Our target is tRNA 2-thiouridine synthesizing protein B from Paraferrimonas haliotis.

The target sequence, possibly a single domain of the protein: MILHRINTAHTESNGLDVCLTYLNDNDTLVLAQNAVVCACMPSLKQRLSGLSVKIMSDDLTARGLQHKLTIDAELIDDSQFVELCASHNKVITW

The starting nanobody, numbered sequentially along the chain: QVQLQESGGGLVQAGGSLRLSCAASGNTISNYFMGWYRQAPGKEREFVAAIIRGGSTYYADSVKGRFTISRDNAKNTVYLQMNSLKPEDTAVYYCASLSNGYWGQGTQVTVSS

A model of the two together, with the target as the first chain:
């Protein structure tokens, strides 16, 4: 199981696109920092739906995006992120 | 960019103690999720400990009560105090920035029985 963390928005880099190419069924995707915008883009809804997606709650709130989500994904805090790191064999940041 | 350099590894007898250091350069670490991982020969890399931005700490069950992670922001350094060491703790220990994906080169810890 690999934990994938994305920090950049889809418009800033190809990090999400590349990550989705390598994502396996048991992997977890964490959207953090500017990447939380990706969970608010209708154009990405289909690609993200059905994946194990987590969103850093503080990053979403800091950008005023709590009511703009286009996907159904768990919001997590810093302690929950560390727990994910502890339960996965590998952590990759894109 | 952040560069991470571990130090403090070595050979120690079971029951002994070591303190690992992870010096960061290129940026301050006070706002980062910092952690330690370890990899024993023939095994996958495993989580050991983490410290988050607010100072809260987390430990793998196998090290709770024996290891302590701490951070010195003035020295831009993360420490792992390892007490009551066991042969099973023998591994290469890696410092990491968990939120940014930066890893150190590792420091060998060998615990003899």

All structures and binding effects here are model predictions, and experiments might tell a different story.

We begin in the binder's CDR3, with L to A at position 98 and S to R at position 99. L98 had packed against the target's C85, while the backbone of S99 hydrogen-bonded to the target's R5 and N7. This variant was one to drop, predicted to bind far worse. No reliable complex emerged. Alanine may have given up packing, and arginine may have been repelled by R5.

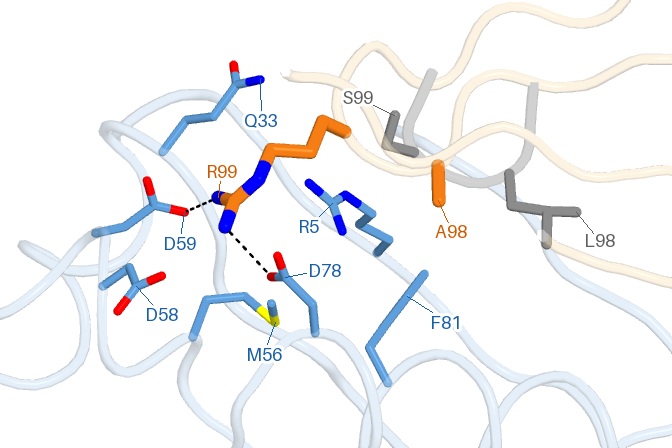
L98A and S99R near the target's R5, Q33 and F81, with old side chains in gray, new ones in orange and target residues in blue. The close-ups each come from a single predicted structure, whose polar contacts are dashed; the text goes by what most predictions agree on, which may be fewer bonds.

Next came A to T at position 50, in CDR2, and L to R at position 98. The old residues rested on the target's V82 and C85, respectively. According to the prediction, the pair made the binder much worse at holding the target. Its placement became uncertain, perhaps because both mutations brought polar groups to nonpolar contacts.

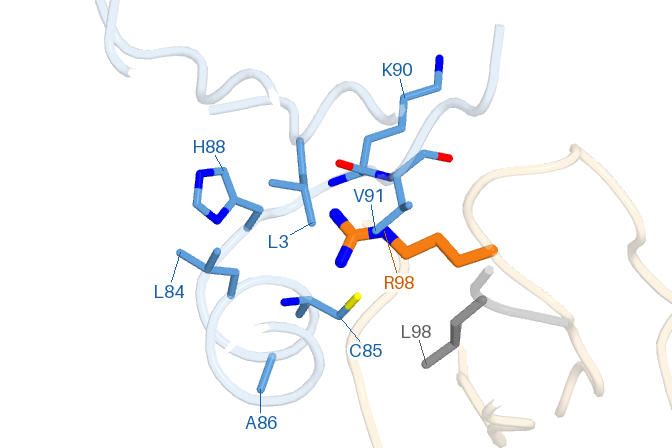
L98R, laid onto the earlier design's pose, near the target's L84, C85 and A86.

Then came Y to M at position 32, in CDR1, and N to D at position 100, in CDR3. Y32 had no lasting contact, and N100 only brushed the target's N7, Q33 and T93. As a result of these mutations, predicted affinity was gained, and both were carried into a new incumbent, our best design so far. M32 also stayed clear of the target and D100 brushed the same residues, so the contacts did not explain the gain.

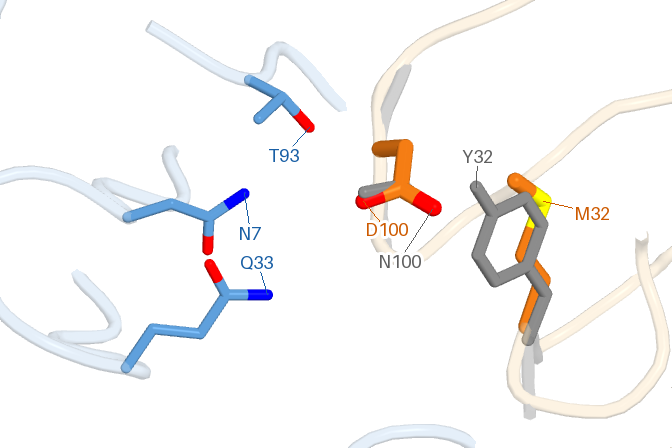
Y32M and N100D, with the target's N7, Q33 and T93.

R to K at position 53, in CDR2, was paired with D to Y at position 100. R53 had formed a salt bridge with the target's D78, and D100 sat lightly against its N7, Q33 and T93. The pair was evaluated for binding, and the computed call was unfavorable. Lysine kept the bridge and tyrosine kept the light contacts, leaving no obvious cause.

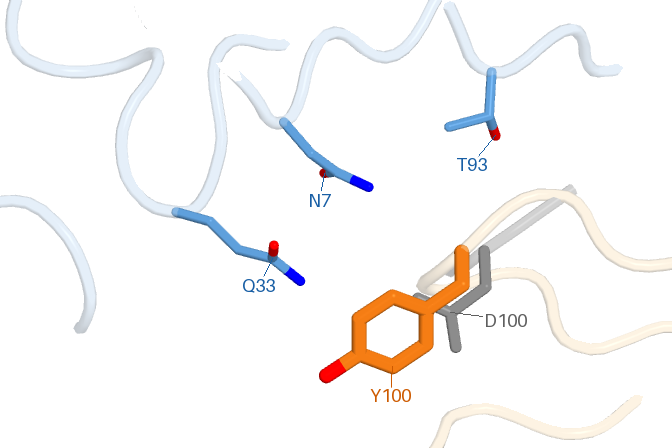
D100Y beside the target's N7, Q33 and T93.

Now take L to F at position 98, where leucine met the target's C85, and D to R at position 100, where aspartate grazed its N7, Q33 and T93. The prediction: a far worse binder. The model found no dependable arrangement, and either the rigid ring or the reversed charge could have been responsible.

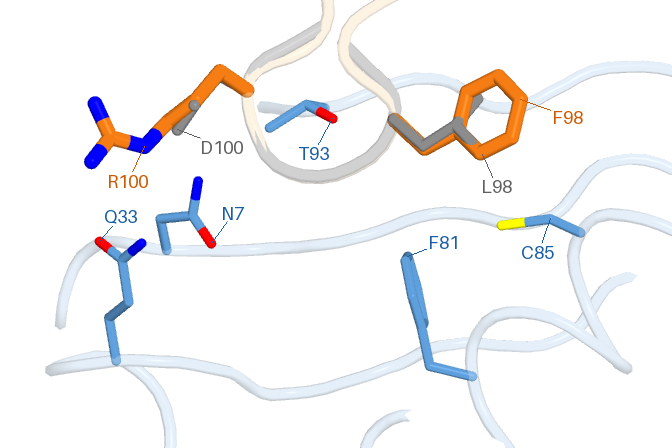
L98F and D100R near the target's N7, Q33, F81, C85 and T93.

Another variant combined F to R at position 33, in CDR1, with G to A at position 101, in CDR3. F33 had packed on the target's D78 and F81, while G101 by now only skimmed its T93. With these introduced, predicted affinity fell sharply. No trustworthy pose remained. Arginine might have suited D78, but was probably a poor partner for F81, and alanine may have restricted the loop.

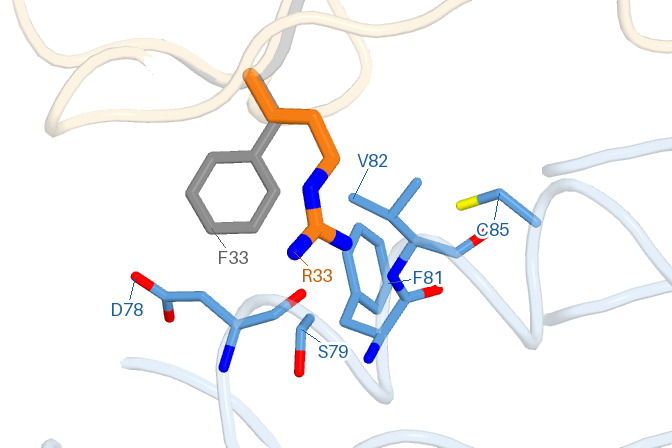
F33R, placed on the earlier design's pose, near the target's D78, F81 and V82.

Back in CDR3, we have S to G at position 99 and D to P at position 100. S99 bonded through its backbone to the target's R5 and N7, with D100 just reaching its N7, Q33 and T93. This variant was a drop, with far weaker predicted binding. G99 kept the bonds, while P100 lost touch with Q33. The binder's F47 left the target's V82, although I52 packed there and Y58 hydrogen-bonded to the target's S79. Flexible glycine beside rigid proline may have strained the loop and shifted the fit.

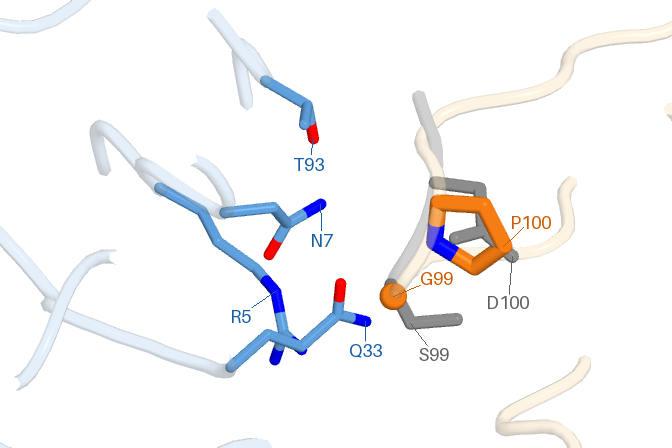
S99G and D100P with the target's R5, N7, Q33 and T93.

L to F at position 98 returned, alongside S to D at position 99. The incumbent's residues met the target at C85 and at R5 and N7, respectively. According to the prediction, this binder was worse at holding the target. F98 still packed on C85 and added a backbone hydrogen bond to the target's T93. D99 kept the bond to N7 but merely packed against R5. The binder's R53 also came close to R5, and repulsion between those positive charges may have contributed.

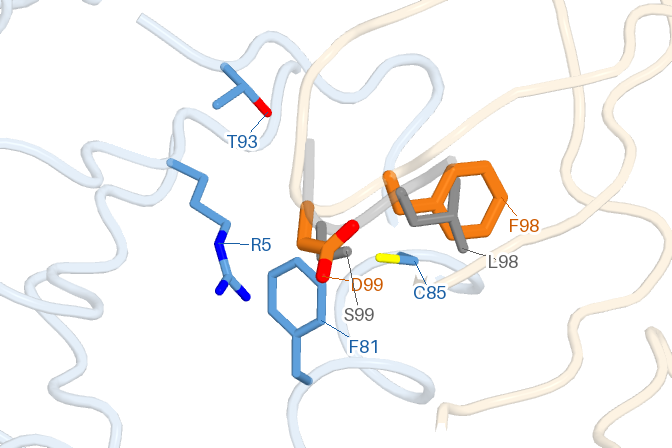
L98F and S99D near the target's R5, F81, C85 and T93.

Consider F to Y at position 33 and R to Y at position 53. F33 lay on the target's D78 and F81, and R53 was salt-bridged to D78. As a result of the mutations, predicted affinity was lost. Y33 preserved the packing and added a hydrogen bond to D78, but Y53 made no stable contact. The new bond probably could not repay the missing charge pair.

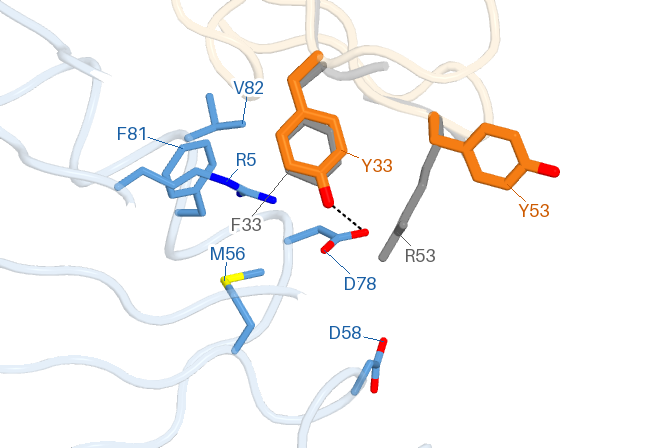
F33Y and R53Y near the target's D58, D78, F81 and V82.

Next, L to P at position 98 joined S to R at position 99, replacing the residues that met the target's C85 and its R5 and N7. On evaluation, the computed call was strongly unfavorable. The binder could not be placed with confidence. Proline may have bent the backbone that supplied the neighboring hydrogen bonds, and arginine again risked repulsion from R5.

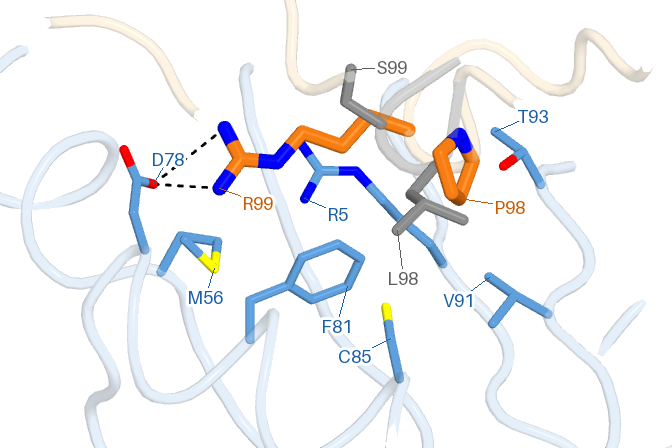
L98P and S99R near the target's R5, F81 and C85.

A to I at position 50 came with G to Y at position 101. In the incumbent, these small residues made only glancing contact with the target's V82 and T93, respectively. The prediction: a much worse binder. There was no convincing complex, which suggests that a light contact need not mean room for a larger side chain.

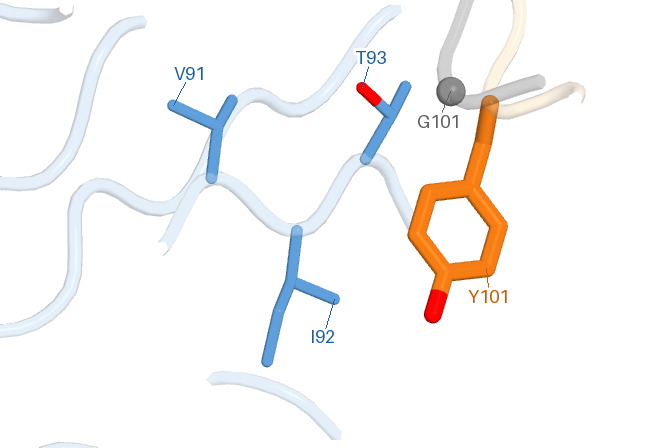
G101Y beside the target's V91, I92 and T93.

Then we have I to L at position 52, in CDR2, and L to S at position 98. I52 had grazed the target's D78 and V82, and L98 covered its C85. With the pair introduced, modelled affinity fell steeply. No pose was reliable. Small, polar serine may have abandoned the packing on C85, though the reshaped side chain at 52 could also have mattered.

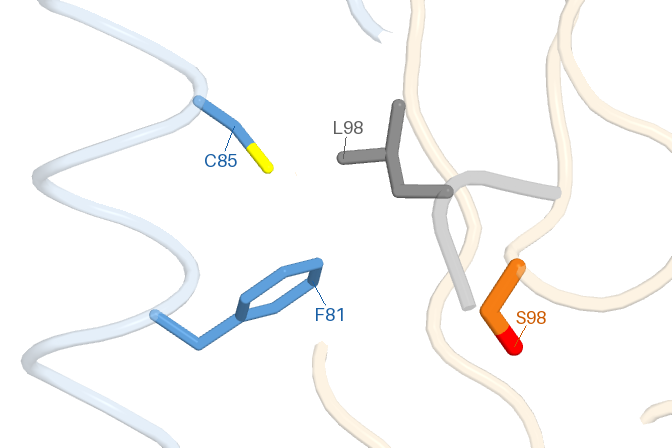
L98S, overlaid on the earlier design's pose, with the target's F81 and C85.

F to I at position 33 was combined with Y to L at position 58, in CDR2. F33 had pressed on the target's D78 and F81, and Y58 on its S79 and V82. This variant was a keeper, predicted to bind far better, and it became the incumbent. I33 retained the same partners, while L58 packed on V82 and the target's E83. The binder's A50 now packed on V82 too, and its I52 on D78. Trading both rings for smaller aliphatic side chains perhaps let the binder settle closer to this helical surface, though neither mutation was tested alone.

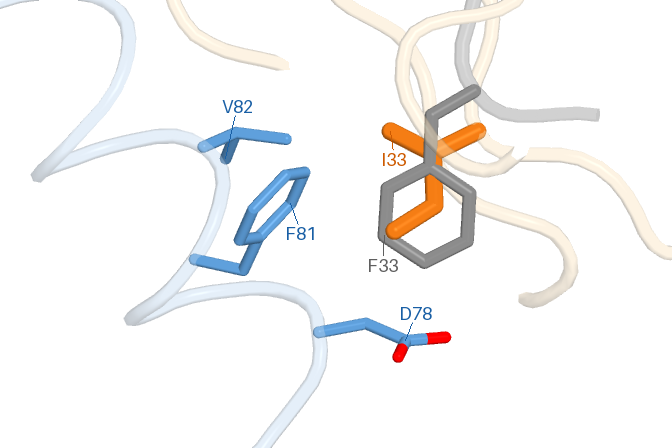
F33I against the target's D78, F81 and V82.

Next were I to V at position 29, in CDR1, and S to R at position 56, in CDR2. I29 had no persistent contact, and S56 just reached the target's S79. According to the prediction, the binder was about as good as before at holding the target, so the incumbent stayed. V29 remained out of contact, and R56 hydrogen-bonded to S79. That bond may have been worth little in competition with water.

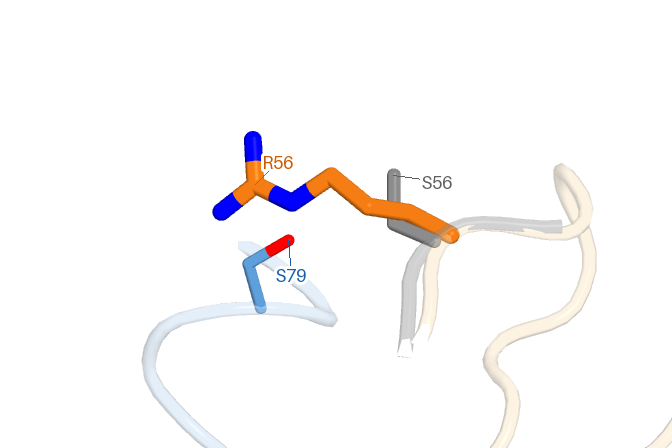
S56R beside the target's S79.

Now take I to W at position 33 and I to H at position 52. Both isoleucines packed on the target's D78, with I33 also meeting its F81 and I52 its V82. As a result of these mutations, a great deal of predicted affinity was lost. The model could not settle on a complex, plausibly because the rings crowded a close-fitting surface.

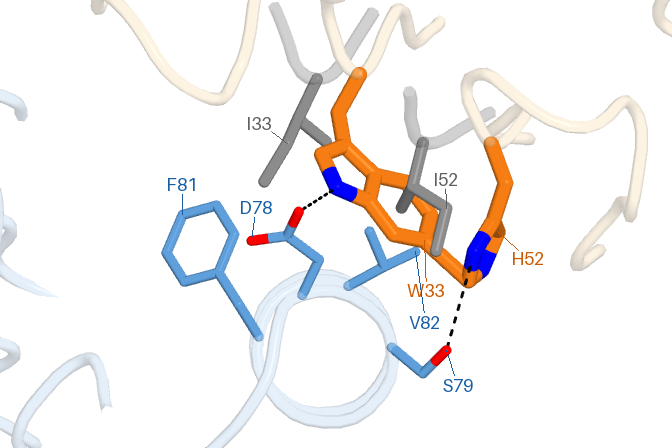
I33W and I52H near the target's D78, S79, F81 and V82.

S to D at position 56 accompanied S to Y at position 99. S56 skimmed the target's S79, and the S99 backbone held its R5 and N7. The computed call on this pair was strongly unfavorable. D56 fell out of contact. Y99 kept the bond to R5, packed on the target's A32, Q33, M56 and F81, and hydrogen-bonded to its D59, while the binder's L98 gained a backbone bond to R5. But the N7 bond was gone, so fitting the ring may have displaced the loop. More contacts did not mean better predicted binding.

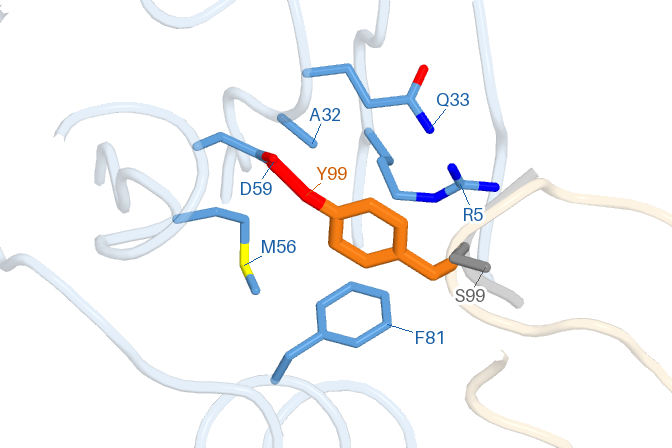
S99Y among the target's R5, A32, Q33, M56, D59 and F81.

I to W at position 33 was then paired with S to Y at position 99. I33 lay against the target's D78 and F81, and S99 bonded to its R5 and N7. The prediction: a far worse binder. No credible pose was found, perhaps because both large rings competed for space around F81.

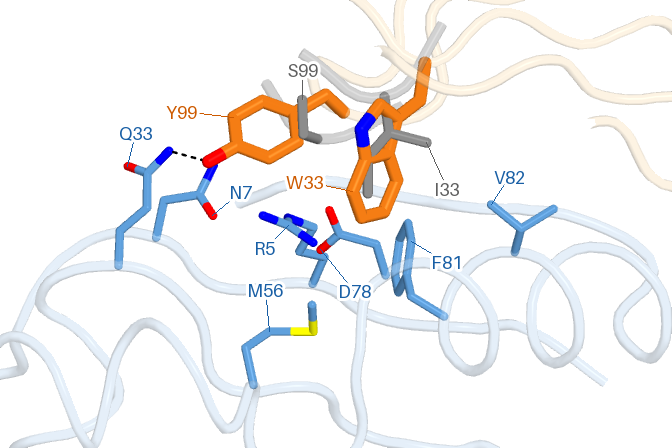
I33W and S99Y near the target's R5, N7, D78 and F81.

L to Y at position 98 came with S to D at position 99, again altering the residues at the target's C85 and at its R5 and N7. With these introduced, predicted affinity fell greatly. Y98 spread over the target's F81, V82 and C85, and D99 kept the backbone bonds. The binder's R45 gained a hydrogen bond to the C85 backbone, but I33 lost F81, and L58 traded the target's E83 for S79. The tyrosine may have pushed existing packing aside.

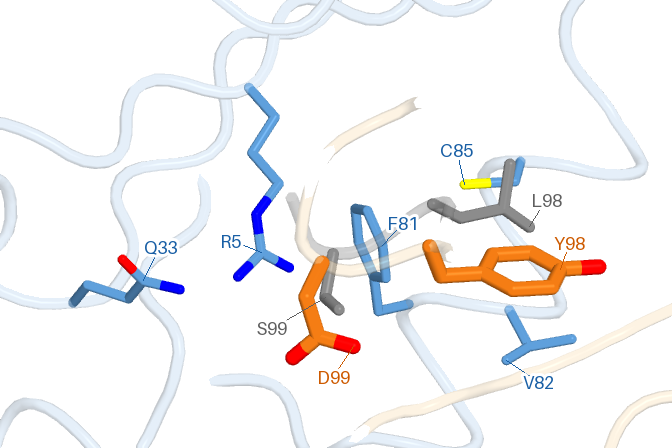
L98Y and S99D near the target's R5, F81, V82 and C85.

I to V at position 29 returned with I to T at position 52. I29 lay away from the target, while I52 packed on the target's D78 and V82. This variant was a keeper, predicted to bind better, and both mutations entered the incumbent. V29 still made no steady contact, T52 kept both partners, and the binder's R53 gained a backbone hydrogen bond to D78. Smaller, still branched threonine may have let CDR2 draw closer. V29's earlier appearance in a neutral variant points toward T52, without isolating it.

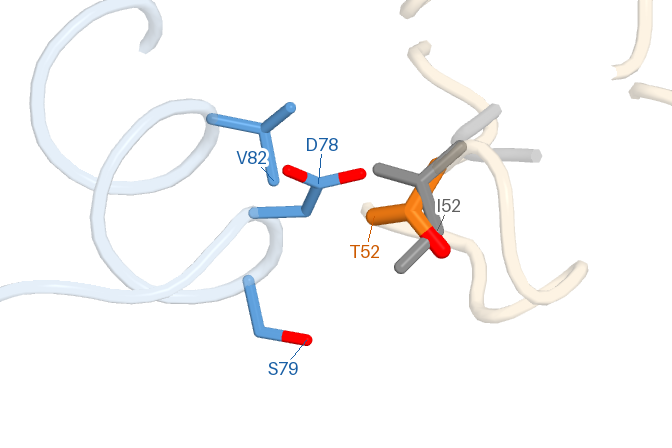
I52T beside the target's D78, S79 and V82.

That variant was the best overall, with a confidently modelled interface and far stronger predicted binding than the start. It carried V29, M32, I33, T52, L58 and D100.

Its sequence: QVQLQESGGGLVQAGGSLRLSCAASGNTVSNMIMGWYRQAPGKEREFVAAITRGGSTLYADSVKGRFTISRDNAKNTVYLQMNSLKPEDTAVYYCASLSDGYWGQGTQVTVSS

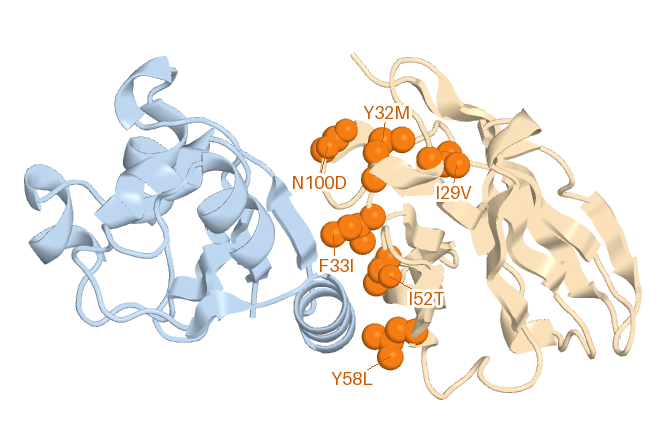
The whole final complex, with the target in pale blue, the binder in pale orange and side chains that differ from the start as orange spheres.

So what does this target want? The predictions favor compact side chains against its helical surface from D78 to A86. The binder's I33 covered D78 and F81, A50 met V82, T52 met D78 and V82, and L58 met V82 and E83, while the framework's aromatic F47 lay on C85 and A86. They also favor arginine at binder position 53, which ended up salt-bridged to the target's D58 and D78.

In CDR3, the predictions favor small polar residues at 99 and 100. The S99 backbone ended up hydrogen-bonded to the target's R5, N7 and Q33, and D100 to Q33. They favor keeping L98 and G101 as well, since every variant replacing either fared worse.

Because mutations always came in pairs, the warnings are inferences. The predictions argue against tryptophan or arginine at binder position 33, larger residues at 50, rings at 52 and 53, and arginine, proline or aromatic replacements from 98 to 100. Above all, they favor a close fit that preserves the existing packing and backbone bonds over bulk that merely adds contacts.